# Fitting an antibody to the helix and loop face of a DUF6894 protein

A site that mixes exposed hydrocarbon with charged groups sets a binder two tasks: covering the nonpolar surface, and finding partners for any polar groups it shields from water. Our target, a DUF6894 family protein from Bradyrhizobium, poses this problem, and the binder is an antibody Fv.

Target sequence: MEHAARLGILELMPKYFFHVHSAKPSHDEVGEDLPDDETAWRAATRLVGEVMRDINGKFRPGQDWSLEVTNEARKPIYFITIGSRKLA

Starting design: VH: QVQLVQSGAEVKKPGASVKVSCKASGYILHYLVIHWVRQAPGQRLEWMGWIRRFFGRKRYSQKFQDRVTITRDTSTTTAYMELSSLRSEDTAVYYCALVYSPSDDGVEEIWGQGTMVTVSS VL: DIVMTQSPDSLAVSLGERATINCKSSQSLESNSSGKERLAWYQQKPGQPPNLLIYWGSKRDSGVPDRFSGSGSGTDFTLTISSLQAEDVAVYYCHQRNPTQQTFGGGTKVEIK

Folding the sequences together gives this model.
């Protein structure tokens, strides 16, 4: 970014949006400036890990939870689903 | 039924710092933006900044950027606002507010109860 | 910075009559990406935090009575209380919600005449 700006070549960093789909969904209006899709994937997995740690059993088996990552054209590029069931 | 619970009132001397906490209770699965807003007695509301819980990205009001630090603790769902080099004109109620969008056609906001900070000699 | 000019500073209105509050921004508040107006209206009663009434210029928050409406676009916005009730005595603020720098209007105190 800094080098390209110094040469008068403006390369805008792509923006990615992280939408949560659950009983209480969250639509990402802010987004994150990330260099590429692979970085967005790593961010998505880290986000999921942080959320699962914070939940600590507060959502119950059978409830759906998913994360949708879109690019700045609002096109979905990744989808992570967490499902659970009580089997006995 | 998310609630924001702020730390208690503080009395400070000029030149000191204050750190106000804002804990989201009952919060589940929502990863949002926490704003800090203050209001001096008889004055308008003043936006101080926000922090995004995920990644910890933040923005500060230009007025406060040299003296305010906004942080968060993801493990406790708590945000913090620290204001340094306090002056008597920093006497105010300090609010946190949680802003989130449940969809592309809606917004929800939840405000903390406010924390009175009094700066006097 | 986007300057928010709110008028009037105070307003006395008879019960059941219309109250009109204006808010003008120094720049357009329309989001280029979503087309939504980055303007909200708040009600604040003494000793309480602000209460969101209207967001995106005209969308009523959940649970807000139908007598509250927001209108306008770009730089000029209006909050209307169509039939003032006793419980509407409060200070009202407009708020521009640009992600990088946010500003409140100076407030309008609404009283019963």
């Amino acid at each position: 970014m800094e080098h390209a700006a110094r040469l008068g070549i403006l390369e805008l960093m792509p923006k990615y949006f992280f939408h949560v789909h659950s009983a209480k969904p969250s639509h990402d209006e802010v987004g994150e400036d990330l260099p590429d899709d692979e970085t967005a994937w790593r961010a998505a997995t880290r986000l999921v890990g942080e959320v699962m740690r914070d939940i600590n059993g507060k959502f119950r088996p059978g409830q759906d939870w998913s994360l949708e990552v879109t690019n700045e054209a609002r096109k979905p590029i990744y989808f992570i689903t967490i499902g659970s069931r009580k089997l006995a | 039924q998310v609630q924001l619970v702020q730390s208690g009132a503080e009395v400070k001397k000029p030149g000191a710092s204050v750190k106000v906490s804002c804990k989201a209770s009952g919060y589940i699965l929502h990863y949002l933006v926490i704003h800090w807003v203050r209001q001096a007695p008889g004055q308008r509301l003043e936006w101080m900044g926000w922090i995004r819980r995920f990644f910890g990205r933040k923005r500060y009001s230009q007025k406060f950027q040299d003296r305010v630090t906004i942080t968060r603790d993801t493990s406790t769902t708590t945000a913090y606002m620290e204001l340094s080099s306090l002056r008597s004109e920093d006497t105010a109620v300090y609010y946190c507010a949680l802003v989130y969008s449940p969809s592309d056609d809606g917004v929800e906001e939840i405000w903390g109860q406010g924390t009175m900070v009094t700066v006097s000699s | 910075d986007i300057v928010m000019t709110q008028s009037p500073d105070s307003l006395a209105v008879s019960l059941g009559e219309r109250a009109t509050i204006n808010c003008k921004s120094s720049q357009s508040l329309e989001s280029n990406s979503s087309g939504k107006e980055r303007l909200a209206w708040y009600q604040q009663k003494p000793g309480q935090p602000p209460n969101l009434l209207i967001y995106w210029g005209s969308k009523r928050d959940s649970g807000v009575p139908d007598r509250f409406s927001g209108s306008g676009s770009g730089t000029d916005f209006t909050l209307t209380i169509s039939s003032l009730q006793a419980e509407d005595v409060a200070v009202y603020y407009c708020h521009q919600r640009n992600p990088t720098q946010q500003t409140f209007g100076g407030g309008t105190k609404v009283e019963i005449k």

The prefixes H: and L: mark the antibody's heavy and light chains, each numbered sequentially, and unprefixed residues belong to the target. Every structure and effect on binding here is computed from a model of the interface, not measured.

The site combines strand residues F18 and V20, a helix carrying A43, R46, L47, E50, V51 and D54, and a loop from K24 to L34 with an acidic stretch. Initially, CDR-H1 touches L47, CDR-H2 meets F18, the helix and the loop's acids, and CDR-H3 lies along K24 to H27. Each trial is compared with the parent sequence, the best design so far.

## Trial 1: S to D at position H:101

The H:D101 variant probably binds less strongly, the model predicts. The serine in CDR-H3 rests against H27 and shares a backbone hydrogen bond with it. Aspartate holds no steady contact, and the antibody shifts, losing the H:R57 salt bridge to E32. A carboxylate may be unwelcome so near the acidic loop. The parent sequence stays.

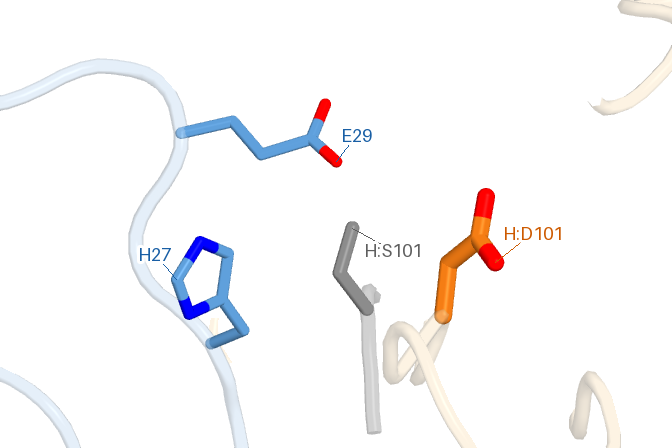
S to D at position H:101 near H27 and E29, with the old side chain gray, the new one orange and target residues blue. Throughout, dashed lines are the polar contacts of just the one model drawn; some don't hold up in repeat predictions, and the text doesn't count them.

## Trial 2: I to N at position H:28, H to L at H:30, Y to L at H:31

In silico, these CDR-H1 mutations should raise affinity for the target. H:N28 reaches D54, where isoleucine had no steady partner. H:L30 lies against L47 and V51, whereas histidine only grazed K24 and S26. H:L31 trades the tyrosine's L47 contact for F18 and S26. Leucines plausibly suit this nonpolar patch, though no single mutation can take the credit. All three enter the parent sequence.

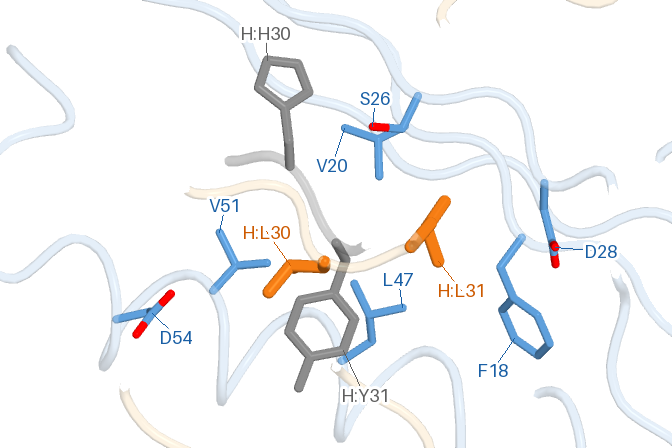
H to L at H:30 and Y to L at H:31, with F18, S26, L47 and V51.

## Trial 3: F to D at position H:54, F to Y at H:55, D to L at H:104

The predicted verdict on this trio is a large setback. In the parent sequence, H:F54 covers R46, L47 and E50, H:F55 meets F18 and E32, and H:D104 touches H27. The variant cannot be placed reliably on the target, so there are no new contacts to explain the result. None of the mutations is kept.

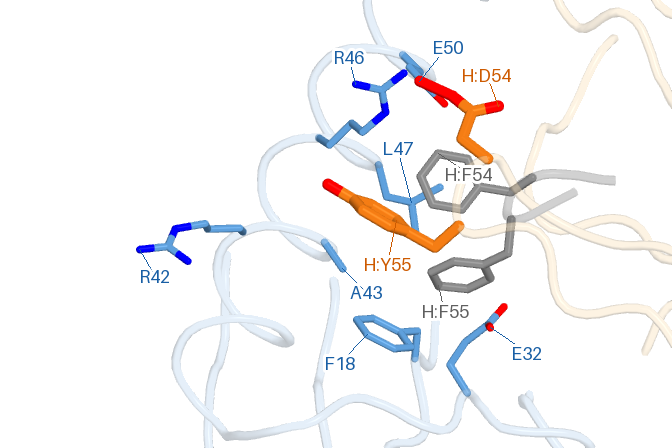
F to D at H:54 and F to Y at H:55, with F18, E32, R46, L47 and E50.

## Trial 4: F to A at position H:54, F to Y at H:55

This variant is predicted to bind far less strongly. Alanine only brushes E32 and L47. The tyrosine leaves F18 and E32 for the helix, hydrogen bonding to the backbone of A43. Losing the ring contact with F18 may cost more than that bond returns, but the two mutations are not separated here. Both are dropped.

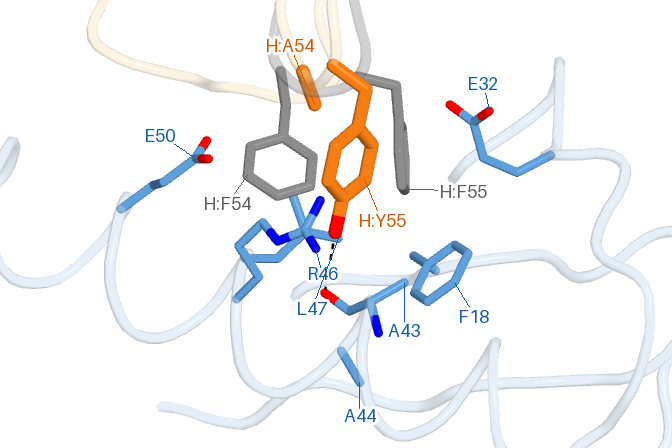
F to A at H:54 and F to Y at H:55, with F18, E32, A43 and L47.

## Trial 5: F to G at position H:54

In silico, glycine here should leave affinity about unchanged. It keeps only glancing contact with R46, L47 and E50, while H:F55 takes up contact with L47, perhaps compensating. The ring at H:54 thus looks dispensable, which turns suspicion for trial 4 toward the tyrosine. The parent sequence keeps H:F54.

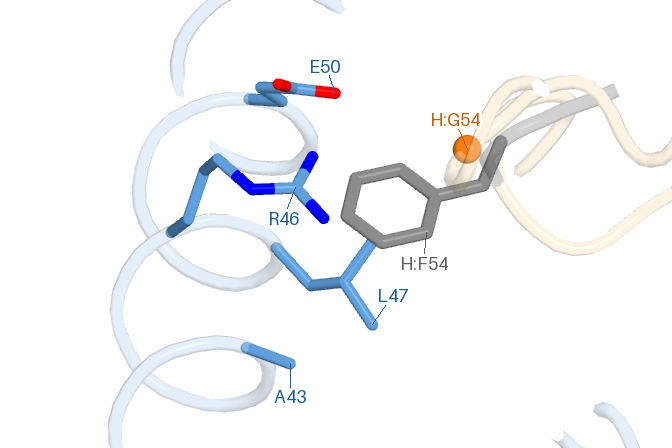
F to G at H:54, with A43, R46, L47 and E50.

## Trial 6: L to M at position H:31

Methionine at H:31 comes out as a neutral change in predicted binding. It retains the S26 contact and exchanges F18 for V20. One flexible nonpolar side chain apparently substitutes for another over the strand residues. Leucine stays.

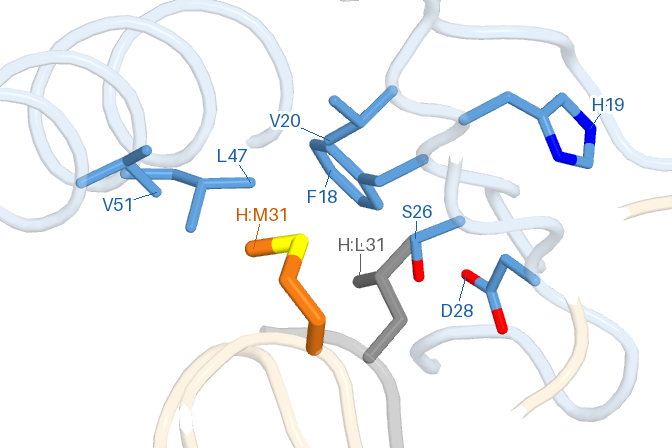
L to M at H:31, with F18, V20 and S26.

## Trial 7: F to V at position H:54, S to H at H:101

This variant probably binds about as strongly, by the model's estimate. Valine keeps only L47 from the phenylalanine's contacts, and H:F55 again joins it there. Histidine preserves the backbone bond to H27 and extends to E29. Both positions seem tolerant, although opposing effects could cancel. Neither mutation is carried forward.

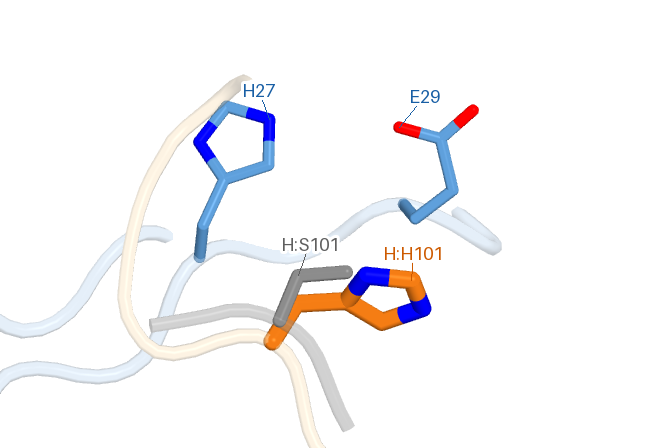
S to H at H:101, with H27 and E29.

## Trial 8: L to E at position H:32, S to I at H:101

In silico, this pair should increase affinity. H:L32 had no steady partner, whereas glutamate hydrogen bonds to S26, whose hydroxyl is a natural donor for a carboxylate. H:I101 keeps the backbone bond to H27 and adds contact with E29. Its branched side chain may also favor an extended backbone. Either mutation could be responsible, and both join the parent sequence.

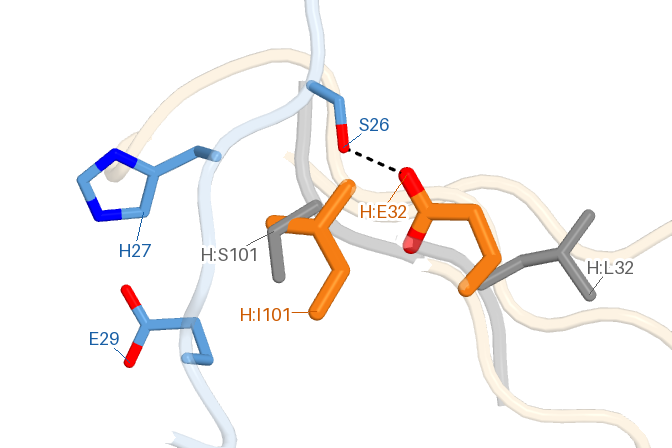
L to E at H:32 and S to I at H:101, with S26, H27 and E29.

## Trial 9: L to Y at position H:29, L to Y at H:31

The two tyrosines amount to a predicted setback. H:Y29 touches K24 as leucine did, while H:Y31 keeps L47 but leaves F18 for V20 and S26. The hydrogen bonds from H:N28 to D54 and from H:E32 to S26 disappear, suggesting that the added bulk unsettles CDR-H1. Both leucines remain.

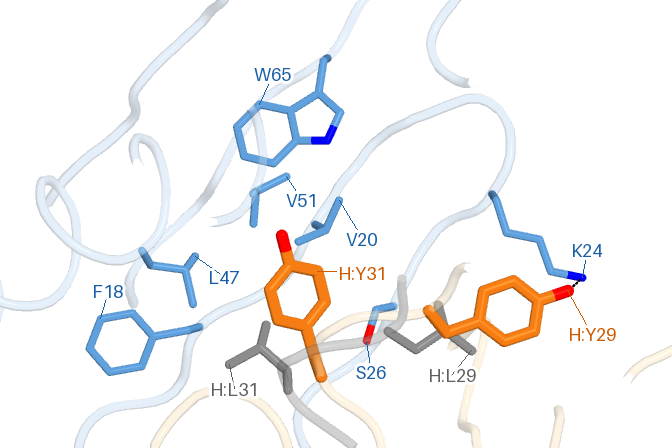
L to Y at H:29 and H:31, with F18, V20, K24, S26 and L47.

## Trial 10: F to Y at position H:55, Y to L at H:100

This variant is expected to bind less strongly. H:Y55 keeps E32 and A43 and touches L34, but again loses F18. H:Y100 lay against K24 and P25 and hydrogen bonded to the P25 backbone, whereas leucine holds nothing steadily. The antibody shifts, and CDR-H1 also releases K24. Either mutation could be the cause, and both are discarded.

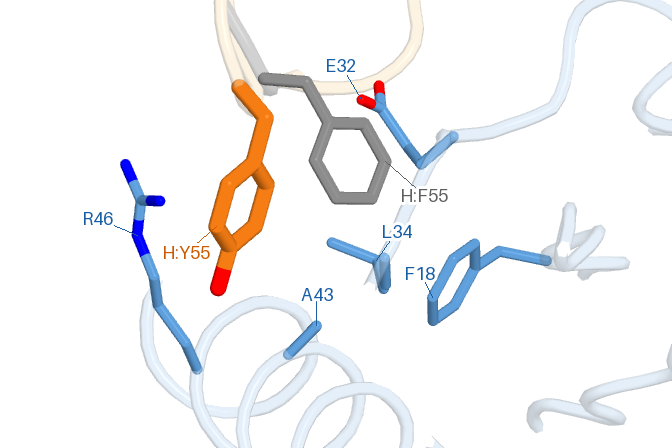
F to Y at H:55, with F18, E32, L34 and A43.

## Trial 11: Y to E at position H:100

In silico, glutamate here should lower affinity. Despite the nearby positive charge of K24, it finds no lasting partner, and H:Y27 and H:L29 also lose that lysine. This single mutation suggests that the tyrosine matters, probably by laying a flat surface against proline and the lysine's hydrocarbon stem. H:Y100 stays.

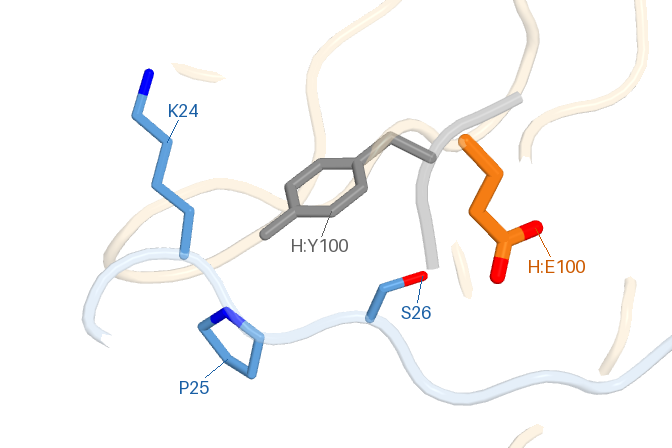
Y to E at H:100, with K24, P25 and S26.

## Trial 12: P to E at position H:102

The computed result for H:E102 is a large setback. Proline only skims P25, S26 and H27, and glutamate only P25, so direct contacts explain little. Elsewhere, the H:N28 and H:E32 hydrogen bonds vanish, and H:R57 swaps its salt bridge from E32 to D33. Proline may hold CDR-H3 in shape, or the added charge may be unfavorable. The mutation is dropped.

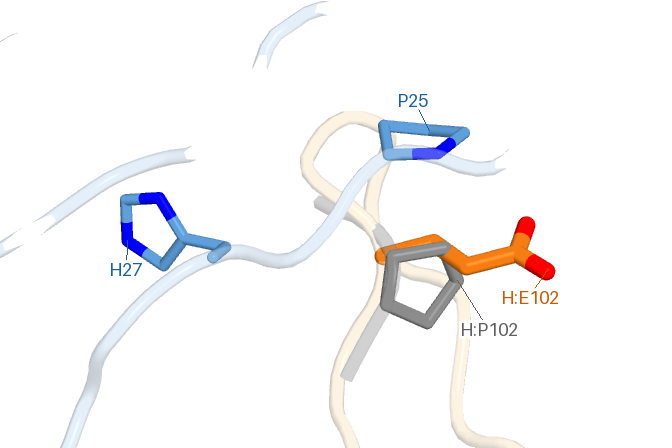
P to E at H:102, with P25 and H27.

## Trial 13: L to M at position H:31, I to L at H:101, S to D at H:103

The model predicts that this variant binds less strongly. H:M31 keeps L47 but trades F18 for S26 and D28. H:L101 reproduces the isoleucine's contacts with H27 and E29, and H:D103, like serine, hardly reaches H27. The contacts offer no clear cause, though altered backbone preference or extra negative charge could contribute. The parent sequence stands.

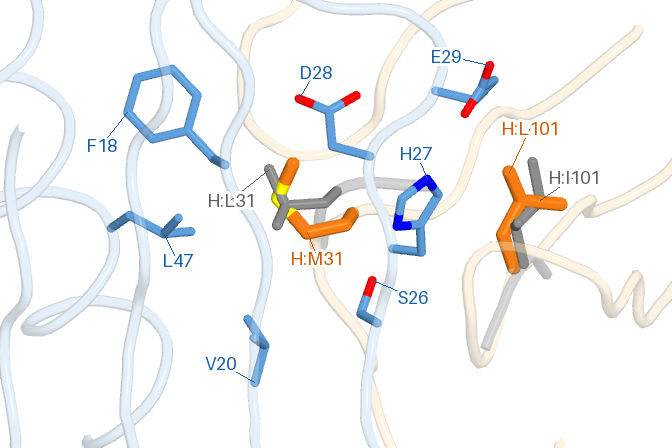
L to M at H:31 and I to L at H:101, with F18, S26, H27, D28, E29 and L47.

## Trial 14: G to R at position H:26, Y to R at H:100, D to S at H:104

In silico, these mutations should reduce affinity. Position H:26 has no steady contact before or after, and H:S104 touches H27 as aspartate did. H:R100 hydrogen bonds to the backbone of K24 and P25, but stops packing against P25 and brings positive charge close to the lysine. Repulsion is plausible, though not isolated here. None is retained.

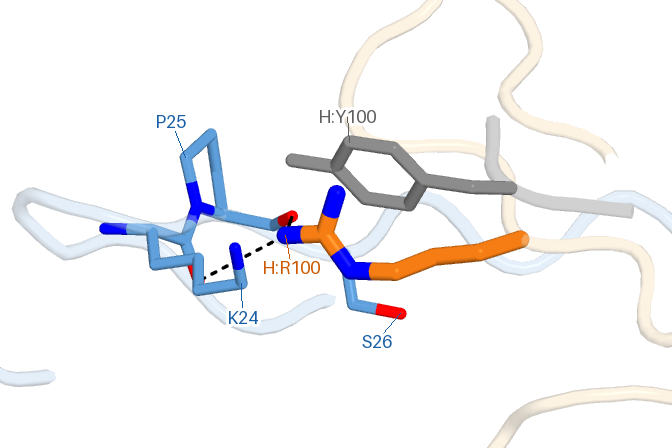
Y to R at H:100, with K24, P25 and S26.

## Trial 15: L to M at position H:31

On the current parent sequence, methionine is a neutral change in predicted affinity. It moves from F18 and L47 to S26 and D28, while H:F54 picks up F18. This tolerance suggests that the loss in trial 13 involves the CDR-H3 mutations, alone or in combination with methionine. H:L31 stays.

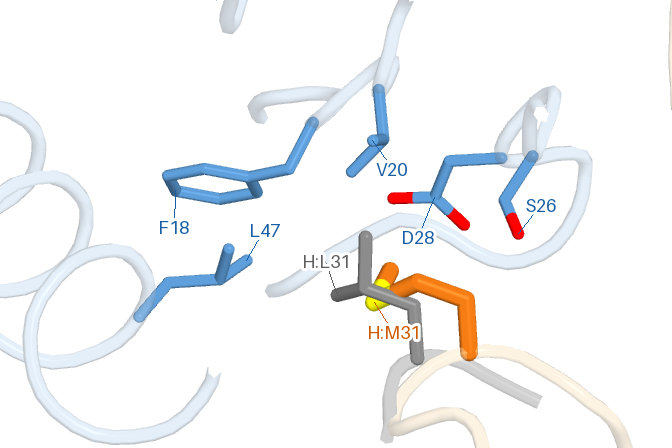
L to M at H:31, with F18, S26, D28 and L47.

## Trial 16: V to L at position H:33

The H:L33 variant is predicted to bind more strongly. Valine scarcely reaches V30, whereas leucine, one carbon longer, settles against it. H:F54 gains A43, although H:R52 gives up V30 and H:L30 loses L47 and E50. Better cover for a nonpolar residue amid the acidic loop probably explains the gain. The mutation enters the parent sequence.

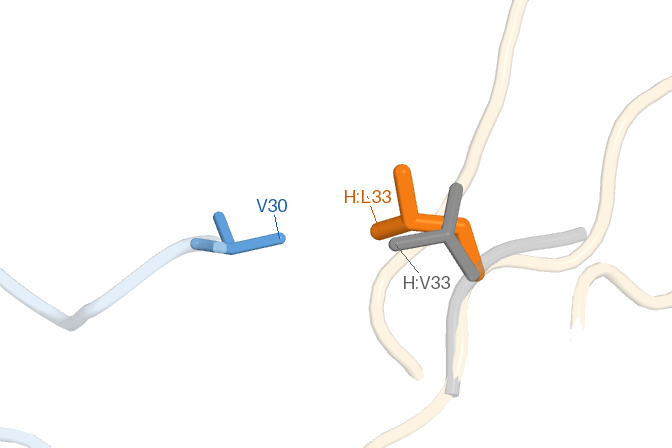
V to L at H:33, with V30.

## Trial 17: R to S at position H:57

In silico, serine here should make little difference to affinity. Arginine forms a salt bridge with E32 and a hydrogen bond to the G31 backbone. Serine simply hydrogen bonds to E32, while H:L30 gains L47, E50 and V51. The salt bridge appears replaceable, perhaps because H:R52 also pairs with E32. Arginine is kept.

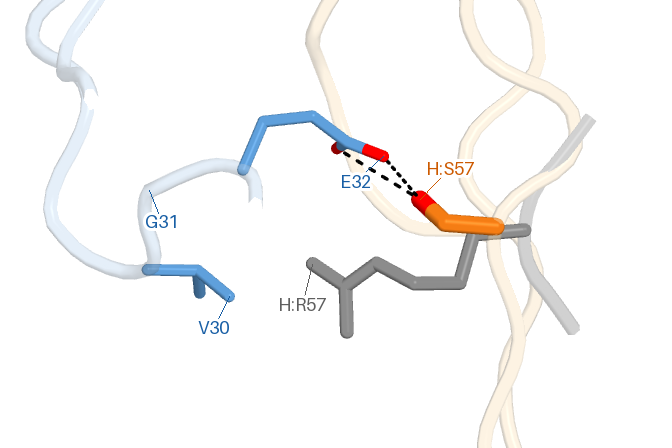
R to S at H:57, with V30, G31 and E32.

## Trial 18: S to R at position L:33

This CDR-L1 mutation is computed to be a neutral change. Serine has no steady contact, while arginine reaches beyond the main site to form a salt bridge with E72. It also approaches R74, so attraction and repulsion may offset each other. Serine stays.

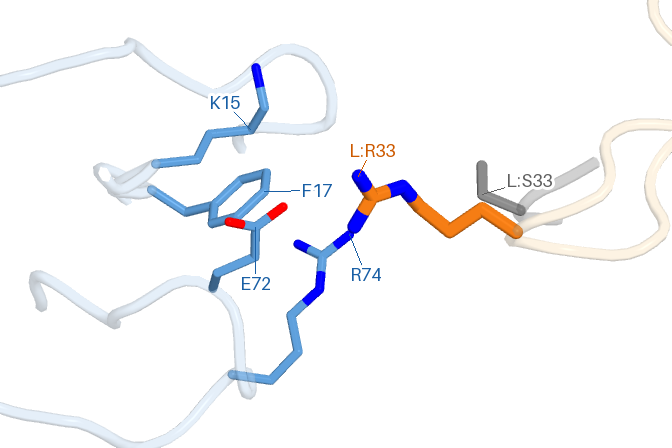
S to R at L:33, with E72 and R74.

## The resulting design

The best design comes from trial 16: VH: QVQLVQSGAEVKKPGASVKVSCKASGYNLLLELIHWVRQAPGQRLEWMGWIRRFFGRKRYSQKFQDRVTITRDTSTTTAYMELSSLRSEDTAVYYCALVYIPSDDGVEEIWGQGTMVTVSS VL: DIVMTQSPDSLAVSLGERATINCKSSQSLESNSSGKERLAWYQQKPGQPPNLLIYWGSKRDSGVPDRFSGSGSGTDFTLTISSLQAEDVAVYYCHQRNPTQQTFGGGTKVEIK

It carries H:N28, H:L30, H:L31, H:E32, H:L33 and H:I101. Its predicted binding is far better than the starting design's, with moderate confidence in the modelled interface.

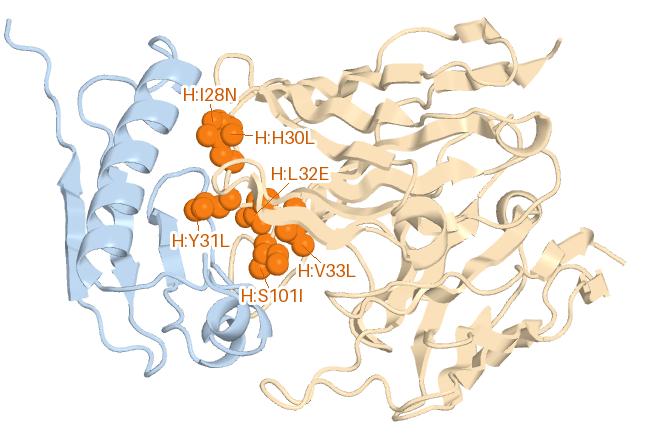
The final complex, with the target pale blue, the binder pale orange and side chains that differ from the start as orange spheres.

## What this target wants from a binder

The predictions favor a heavy-chain interface with closely fitted nonpolar side chains: leucine at H:33 against V30, leucine or methionine at H:31 near F18 and L47, and phenylalanine at H:55 against F18 and A43. Along the target loop, they favor tyrosine at H:100 over K24 and P25, proline at H:102, and an uncharged residue such as isoleucine at H:101 that preserves the backbone bond to H27.

The favored polar groups have specific partners: H:N28 with D54, H:E32 with S26, and H:R52 with D28 and E32, although none is tested alone. Positions H:54, H:57 and L:33 tolerate some substitution.

The predictions argue against acidic residues at H:100 through H:102. Less certainly, because these mutations come with others, they disfavor tyrosine at H:55, paired tyrosines at H:29 and H:31, and positive charge beside K24.